Antibody Fv variants against the UvrC GIY-YIG domain

The target is the GIY-YIG domain of UvrABC system protein C from Prochlorococcus marinus.

Target sequence: KSSGCYLFKDIDNNLLYIGKSKKLRSRVSSYFNNYSDLTPRLSLMVRQITEIEIIVTDSEYEALNLESNLIKTNKPYFNI

Starting Fv, numbered sequentially along each chain: VH: QLQLQESGPGLVKPSETLTLTCTVSGGSSSSRPYYWVWIRQPPGKGLEWIGHISSDGIAYYNPSLKSRVTVSVDTSKNQFSLKLNSVAATDTALYYCARLGFLYQGDTIDIWGQGTLVTVSS VL: QSALTQPASVSGSPGQSITISCTGTSSDVGIIDLLSWYQQHPGKAPELMIYKVSFRPSGVSDRFSGSKSGNTASLTISGLQAEDEADYYCSSFDSSLGFVFGGGTKLTVL

A model of the two together, with the target as the first chain:
């Protein structure tokens, strides 16, 4: 329903991954539905997630711009 | 800088268990997650993935070998190991340990050991 | 059916360009999009040459390039040199089979 960005963090509050979606709940849920379908990289990432931060935006365009800026600034391990 | 070295027997009898160990040396402590990998290459043939294990101990196996294979990690010794049960002549191969890295959101085997030949013969 | 198919051999003369193909047969999303190429000289371990179809790791000559079209990835070696003589393997992750390697291609420099 909502457009925006999601940030995956580990137990030490390190940023693991930053993504965007026009349907945040659906997109975030999809990472947890079937671990065996994930690539090795994504499977390892998902097992480390302890916190998910959501930033809602007014549009897909704003979500895209926000995602790009957050990735450039933070350089999360799994986006590199 | 990071180096991987296989060790284990060069000769194993049919039906016995092959055990190989990979010692990880050099490089920094694991500040980044990755997988430790076993790959083999029968003489004159291609590469075959055996299995891999995450730095947190979750293992994945080639379905064709899954019933016979176990991969484990011992972080206190900087080692990971392969056990292959009930070996046959078709398990004769050069065995490599390796590291799976995640450069540019890919899944790549970026560091390889030199390989160790294991012959299965009576 | 193999998940990744390569020709058994290719050849070329010094200075020429050659292309090695790797064709996927799986409907798995992204198998070709995440494809890597490895070079293996006799008696040596494989070395990563290309990842994610077209990216080169640091230290790999720009004579090596990768591309894809449809369900086929290609490794192209320009300005062929004697030391390029080796076996080349494509590899990717398949959701059903795990990591898969192509059968390998032997490159002969004439």

All structures here are computed, so every effect on binding is a prediction and not a measurement.

1. VH R32G+Q105G with VL F99Y has a neutral predicted effect, and the starting Fv remains the working design. The start has no reliable placement on the target, so there are no earlier contacts to compare. In the variant, VH G105 forms backbone-to-backbone hydrogen bonds with target Y77 and N79, VH G32 grazes target Q48, and VL Y99 makes no lasting contact.

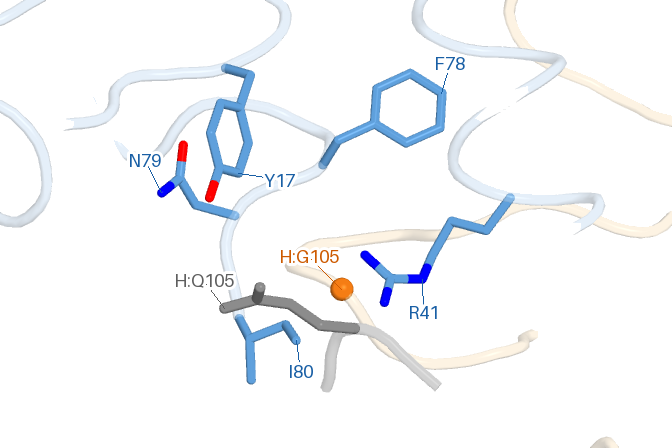
VH Q105G near target R41, F78 and N79, with the old side chain in gray, the new residue in orange and the target in blue. The close-ups each come from a single predicted structure, whose polar contacts are dashed; a bond that most other predictions lack is treated as absent in the text.

2. For VH P33Y+S55Y+Y104D, the predicted effect is strongly positive, and this becomes the working design. The Fv now settles into a defined pose. VH Y33 lies against target Y77 and F78 and hydrogen-bonds to that Y77 through its backbone. VH D104 pairs its backbone with that of target I80, while VH Y55 only brushes target L44 and Q48. An aromatic ring meeting an aromatic patch is a plausible source of the gain, but the three changes share the credit.

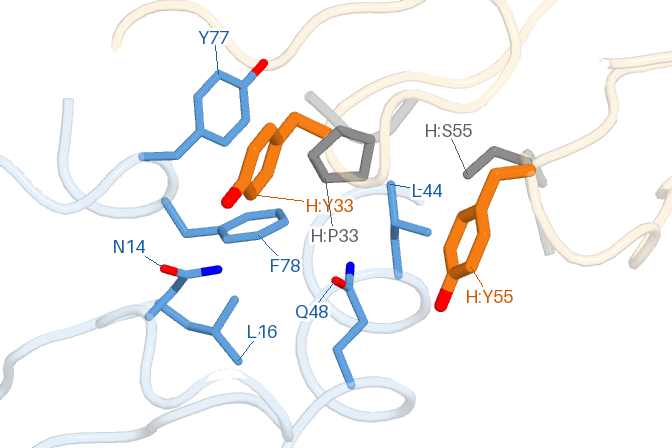
VH P33Y+S55Y with target L44, Q48, Y77 and F78.

3. VH Y33R+Q105S with VL F93Y is predicted to be damaging and is set aside. VH R33 still meets target Y77 but gives up F78. VH S105 stays against target R41 but loses glutamine's contacts with N79, and VL Y93 touches target P40 without T39. The backbone bond from VH D104 to target I80 also goes. Thinner coverage of target F78 and N79 may outweigh the additions, which include a hydrogen bond from VH Y35 to target R47.

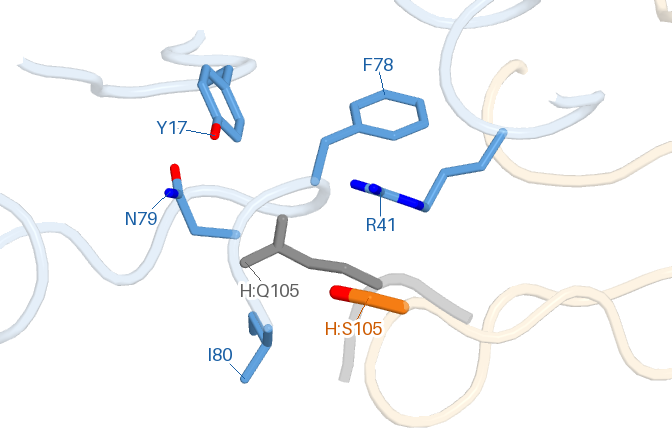
VH Q105S beside target R41, N79 and I80.

4. VH Y34H+Q105Y with VL F93Y is predicted to be tolerated, leaving the working design unchanged. VH H34 hydrogen-bonds to target Y77, which the tyrosine only skimmed. VH Y105 keeps glutamine's packing against target R41 and N79, but VH positions 104 and 105 both lose their backbone bonds to target I80. The gains and losses may roughly cancel.

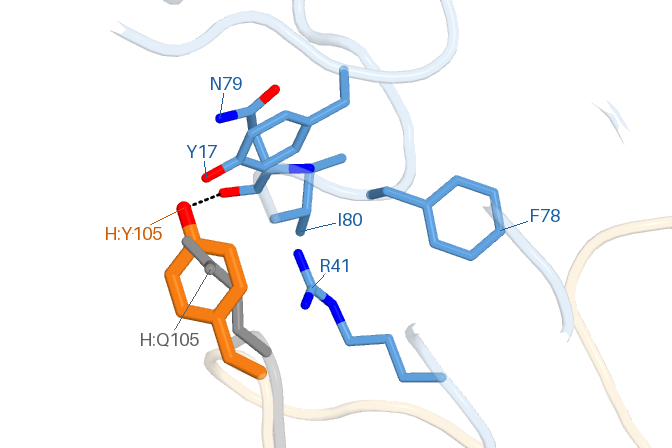
VH Q105Y beside target R41, N79 and I80.

5. The predicted effect of VH R32Y+F102V is strongly negative, so neither change is kept. In the working design, VH R32 forms salt bridges with target D10 and D12, and VH F102 nestles among target P40, R41, L44, Y77 and F78. The variant cannot be placed with confidence. Tyrosine lacks the positive charge and valine lacks the ring's reach, so either loss could be responsible.

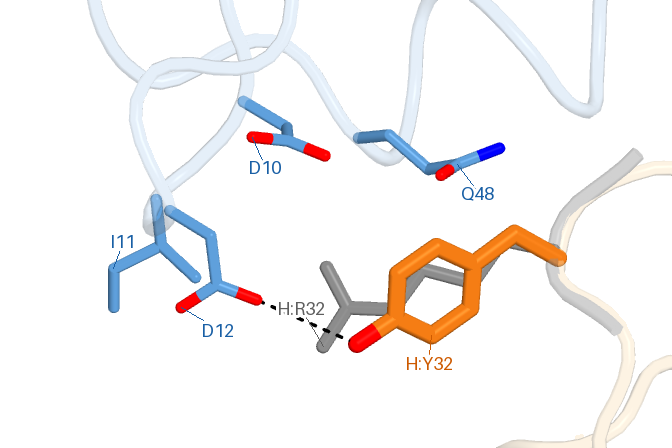
VH R32Y with target D10, D12 and Q48.

6. VH Y34F+S54W+Y60N is predicted to be severely damaging and is dropped. Beforehand, VH S54 hydrogen-bonds to target R47, VH Y60 bonds to target S43 and R47, and VH Y34 is marginal to the interface. Afterward, no dependable pose remains. Tryptophan may be too large for the space beside target R47, although its effect is not separated from the other two.

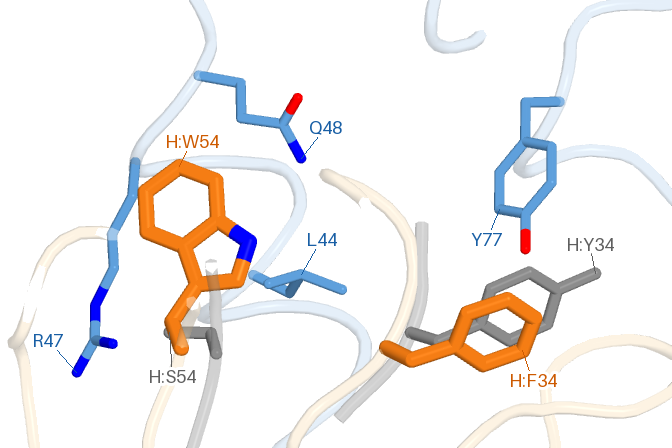
VH Y34F+S54W with target L44, R47, Q48 and Y77.

7. VH S54A with VL F93Y is predicted to be advantageous, and both enter the working design. VH A54 gives up serine's hydrogen bond and only lightly touches target L44 and R47, while neighboring VH Y55 comes to rest on target Q48. VL Y93 covers target T39 and P40 as phenylalanine did. Small size may matter more than hydrogen bonding at VH 54, but neither change is tested alone.

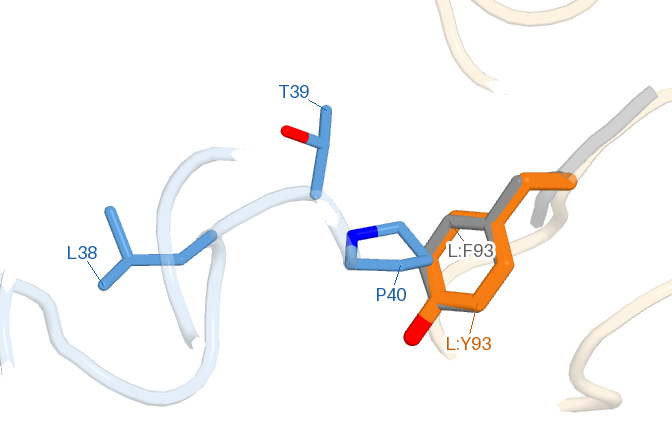
VL F93Y next to target L38, T39 and P40.

8. With VH R32T+F102M, the predicted effect is strongly negative, and the working design stands. VH T32 hydrogen-bonds to target Q48 but cannot replace the salt bridges to D10 and D12. VH M102 only skims target R41, Y77 and N79, whereas phenylalanine sat firmly against P40, R41, L44 and F78. New contacts with target R41 elsewhere do not compensate. As in step 5, the charge, the ring or both appear important.

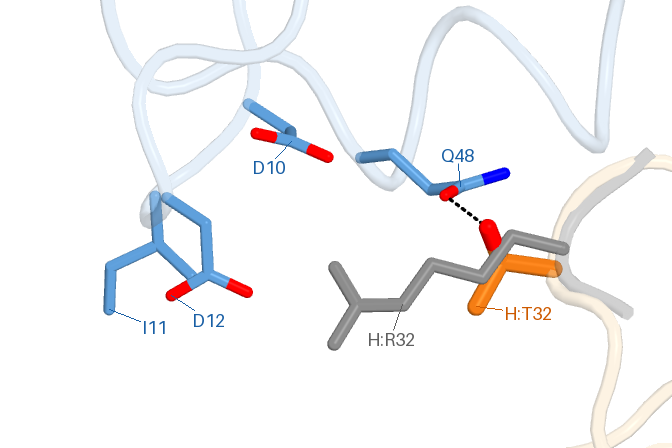
VH R32T with target D10, D12 and Q48.

9. VH Y35N is predicted to be tolerated but brings no gain and is not adopted. Asparagine keeps contact with target P40 and L44, and trades a hydrogen bond to the P40 backbone for one to R41. VH Y60 loses its bonds to target S43 and R47, while VH R32 and Y33 gain bonds to target Q48 and D10, respectively. The polar network seems able to rearrange at little cost.

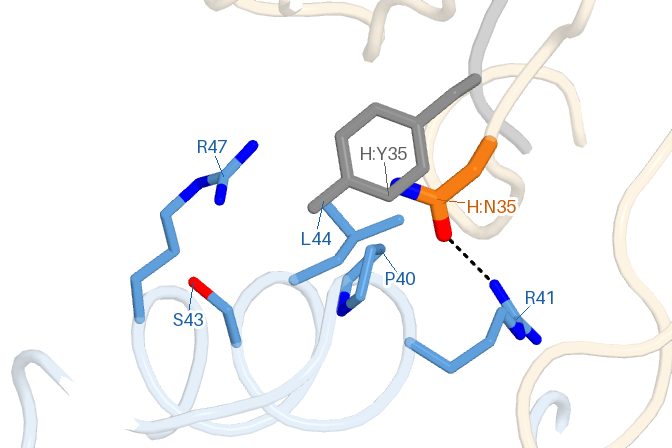
VH Y35N among target P40, R41 and L44.

10. VH S29V+Q105E has a negative predicted effect, and the pair is not retained. VH 29 has no persistent target contact as either residue. VH E105 stays against target R41 and adds hydrogen bonds to Y17 and, through its own backbone, R41. Meanwhile, VH L100 comes away from target P40. That loss may contribute, but the contacts do not clearly explain the decline.

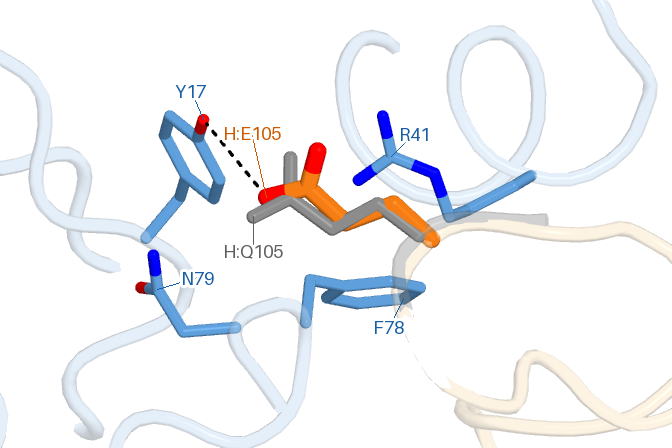
VH Q105E near target Y17, R41 and N79.

11. VH S29V alone is predicted to be advantageous and joins the working design. Neither serine nor valine steadily touches the target, so contacts do not account for the gain. Valine might help shape CDR-H1, the loop carrying VH R32 and Y33. The comparison also points to VH Q105E as the harmful part of step 10, despite its extra hydrogen bonds.

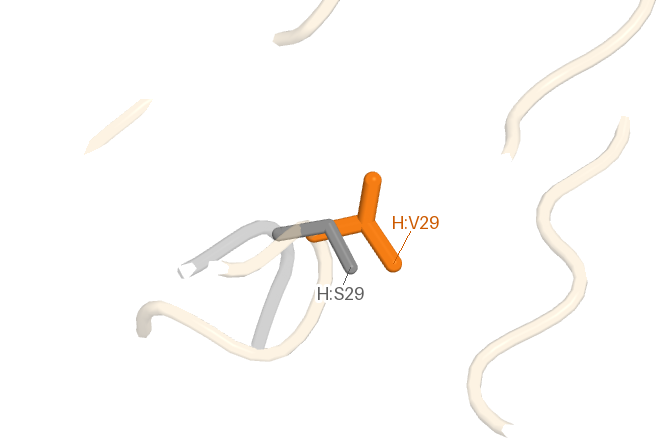
VH S29V, with no target residue near enough to be drawn.

12. For VH Y35E+Y60T, the predicted effect is negative, so both tyrosines stay. VH Y35 rested on target P40 and L44 and bonded to the P40 backbone, whereas glutamate hardly reaches them. VH T60 loses the bonds to target S43 and R47. Farther off, VH R32 loses both salt bridges and VH F102 shifts from target F78 to Y77. Since step 9 sheds the VH Y60 bonds without penalty, poorer packing at VH 35 or these wider shifts seem likelier causes.

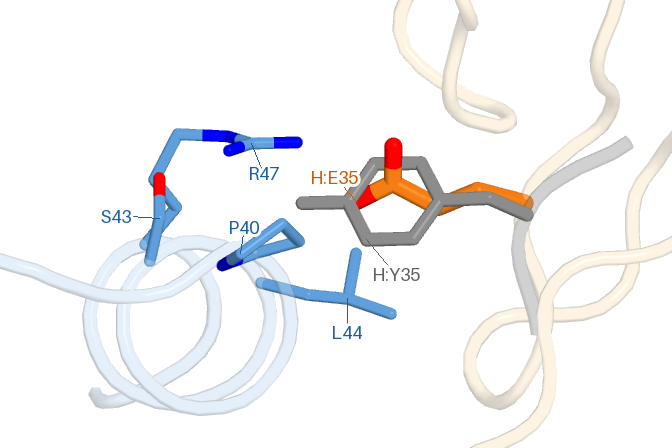
VH Y35E among target P40, S43, L44 and R47.

13. VH Y33L is predicted to be damaging and is not carried forward. Leucine touches target Y77 and F78, as tyrosine does, but VH Y55 loses contact with target Q48 and VH Q105 with target N79. Contacts gained at target R47 and T39 do not make up the difference. This single change suggests that hydrophobicity is not enough at VH 33, and that a flat ring fits the aromatic patch better.

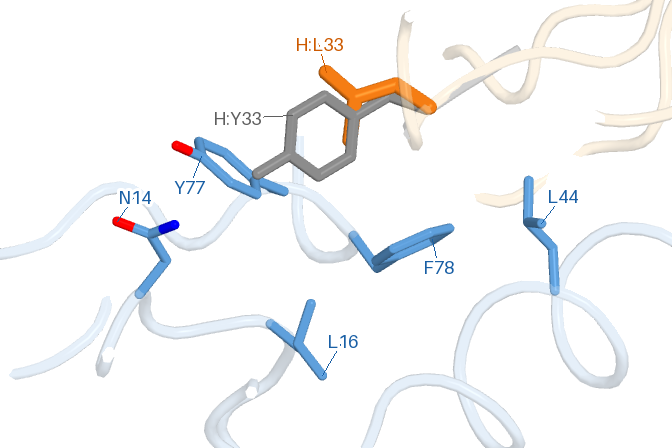
VH Y33L facing target Y77 and F78.

14. The predicted effect of VH Y34V+Q105A is neutral, and the working design stays as it is. VH 34 only grazes target L44 in either form. VH A105 loses glutamine's packing against target R41 and N79 but keeps the backbone hydrogen bond to R41, which VH D107 now also lies against. The glutamine side chain appears dispensable here.

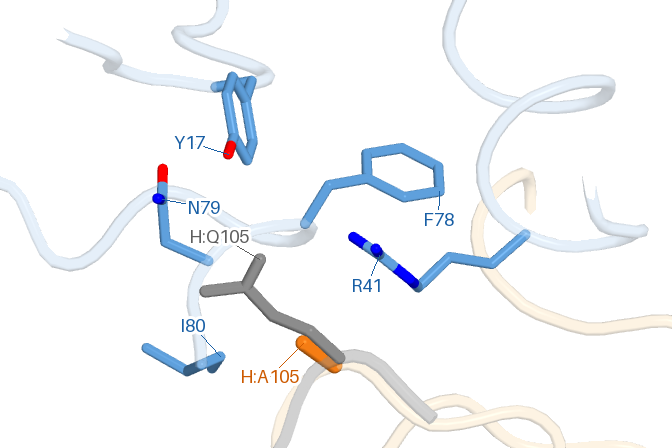
VH Q105A beside target R41 and N79.

15. VH Y35F+D104F with VL F99V is predicted to be highly damaging and is discarded. VH F35 still covers target P40 and L44 but has no hydroxyl for the P40 backbone. VH F104 meets target K75, whereas aspartate lay loosely by I80, and VL V99 loses phenylalanine's contact with target P40. VH Y55 and Y60 also lose contacts. The VH Y35 hydrogen bond is expendable in step 9, so suspicion falls more on the other two changes, though neither is isolated.

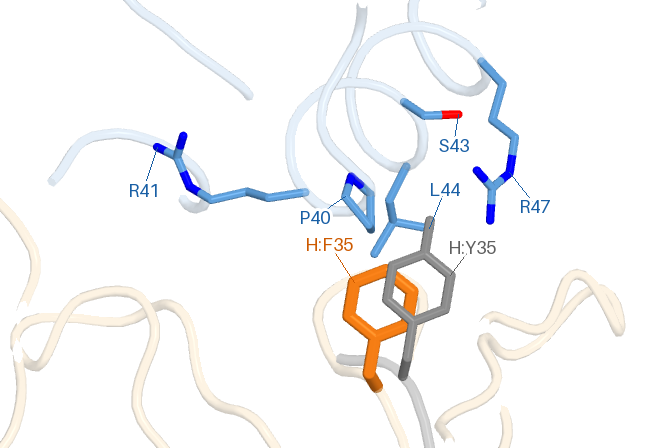
VH Y35F among target P40, R41 and L44.

16. VH Y34A with VL I32L+L34E is predicted to be tolerated, without displacing the working design. VH A34 brushes target L44 as tyrosine did, VL 32 has no stable contact before or after, and VL E34 loses a faint touch on target T39. VH Q105 and D107 pick up contacts with target I80 and R41, respectively. All three changed positions are peripheral, which probably explains their tolerance.

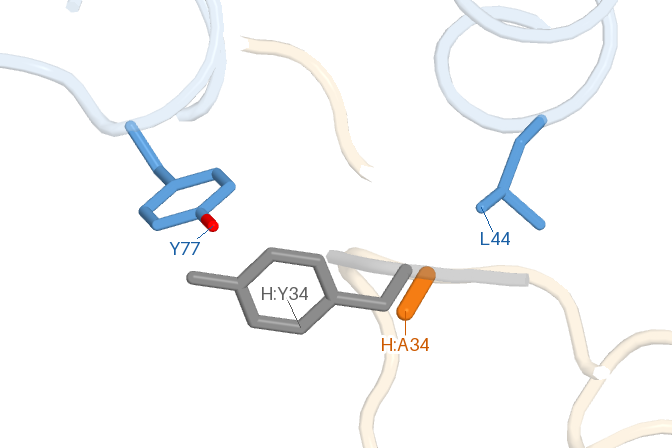
VH Y34A near target L44 and Y77.

17. VH A54Y+D104S has a strongly negative predicted effect and is not kept. Beforehand, VH A54 lightly touches target L44 and R47, and VH D104 is just within reach of target I80. The variant has no reliable pose. Together with the tryptophan in step 6, this suggests that a large ring does not fit at VH 54, though both steps include other changes.

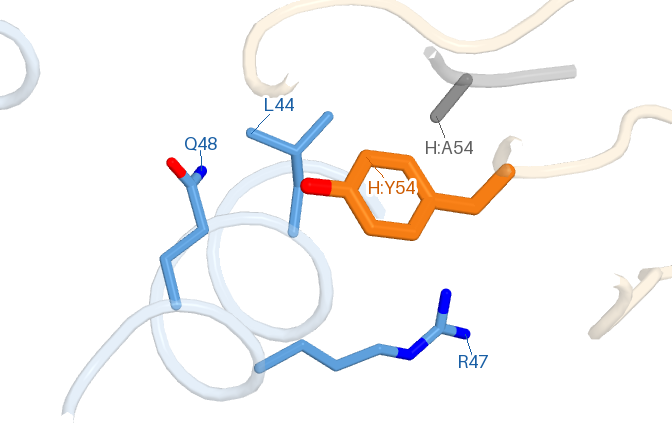
VH A54Y with target L44, R47 and Q48.

The best design of the series is the working design from step 11, carrying VH S29V+P33Y+S54A+S55Y+Y104D and VL F93Y. It is predicted to bind far better than the start, and its modeled interface is well defined.

Final sequence: VH: QLQLQESGPGLVKPSETLTLTCTVSGGSVSSRYYYWVWIRQPPGKGLEWIGHIAYDGIAYYNPSLKSRVTVSVDTSKNQFSLKLNSVAATDTALYYCARLGFLDQGDTIDIWGQGTLVTVSS VL: QSALTQPASVSGSPGQSITISCTGTSSDVGIIDLLSWYQQHPGKAPELMIYKVSFRPSGVSDRFSGSKSGNTASLTISGLQAEDEADYYCSSYDSSLGFVFGGGTKLTVL

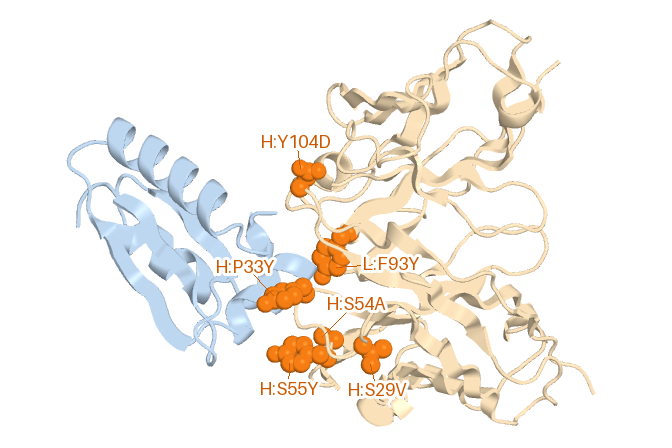
The final complex, with the target in pale blue, the Fv in pale orange and side chains that differ from the start as orange spheres.

The predictions favor a binder that covers the target's helical surface with rings and other nonpolar side chains. VH F102 sits among target P40, R41, L44 and F78. VH Y33 lies on target Y77 and F78, where tyrosine does better than leucine. VH Y35, L100 and D107 and VL Y93 and F99 surround target P40, and VH Y55 covers target L44 and Q48.

Around this core, the favored design matches charges, pairing VH R32 with target D10 and D12, and VH D56 with target R47. That arginine also meets VH I58 and Y60. The predictions prefer a small residue at VH 54 and, away from the contacts, valine over serine at VH 29. There is latitude at VH 34, for asparagine at VH 35, and for alanine or tyrosine at VH 105.

They disfavor replacing VH R32 and F102 together and removing the ring at VH 33. On the less direct evidence of combined changes, they also disfavor bulky aromatics at VH 54, glutamate at VH 35 or 105, and a ring at VH 104 paired with a smaller residue at VL 99. Extra hydrogen bonds alone do not reliably improve predicted binding, so the aromatic packing and the salt bridges are the features to preserve first.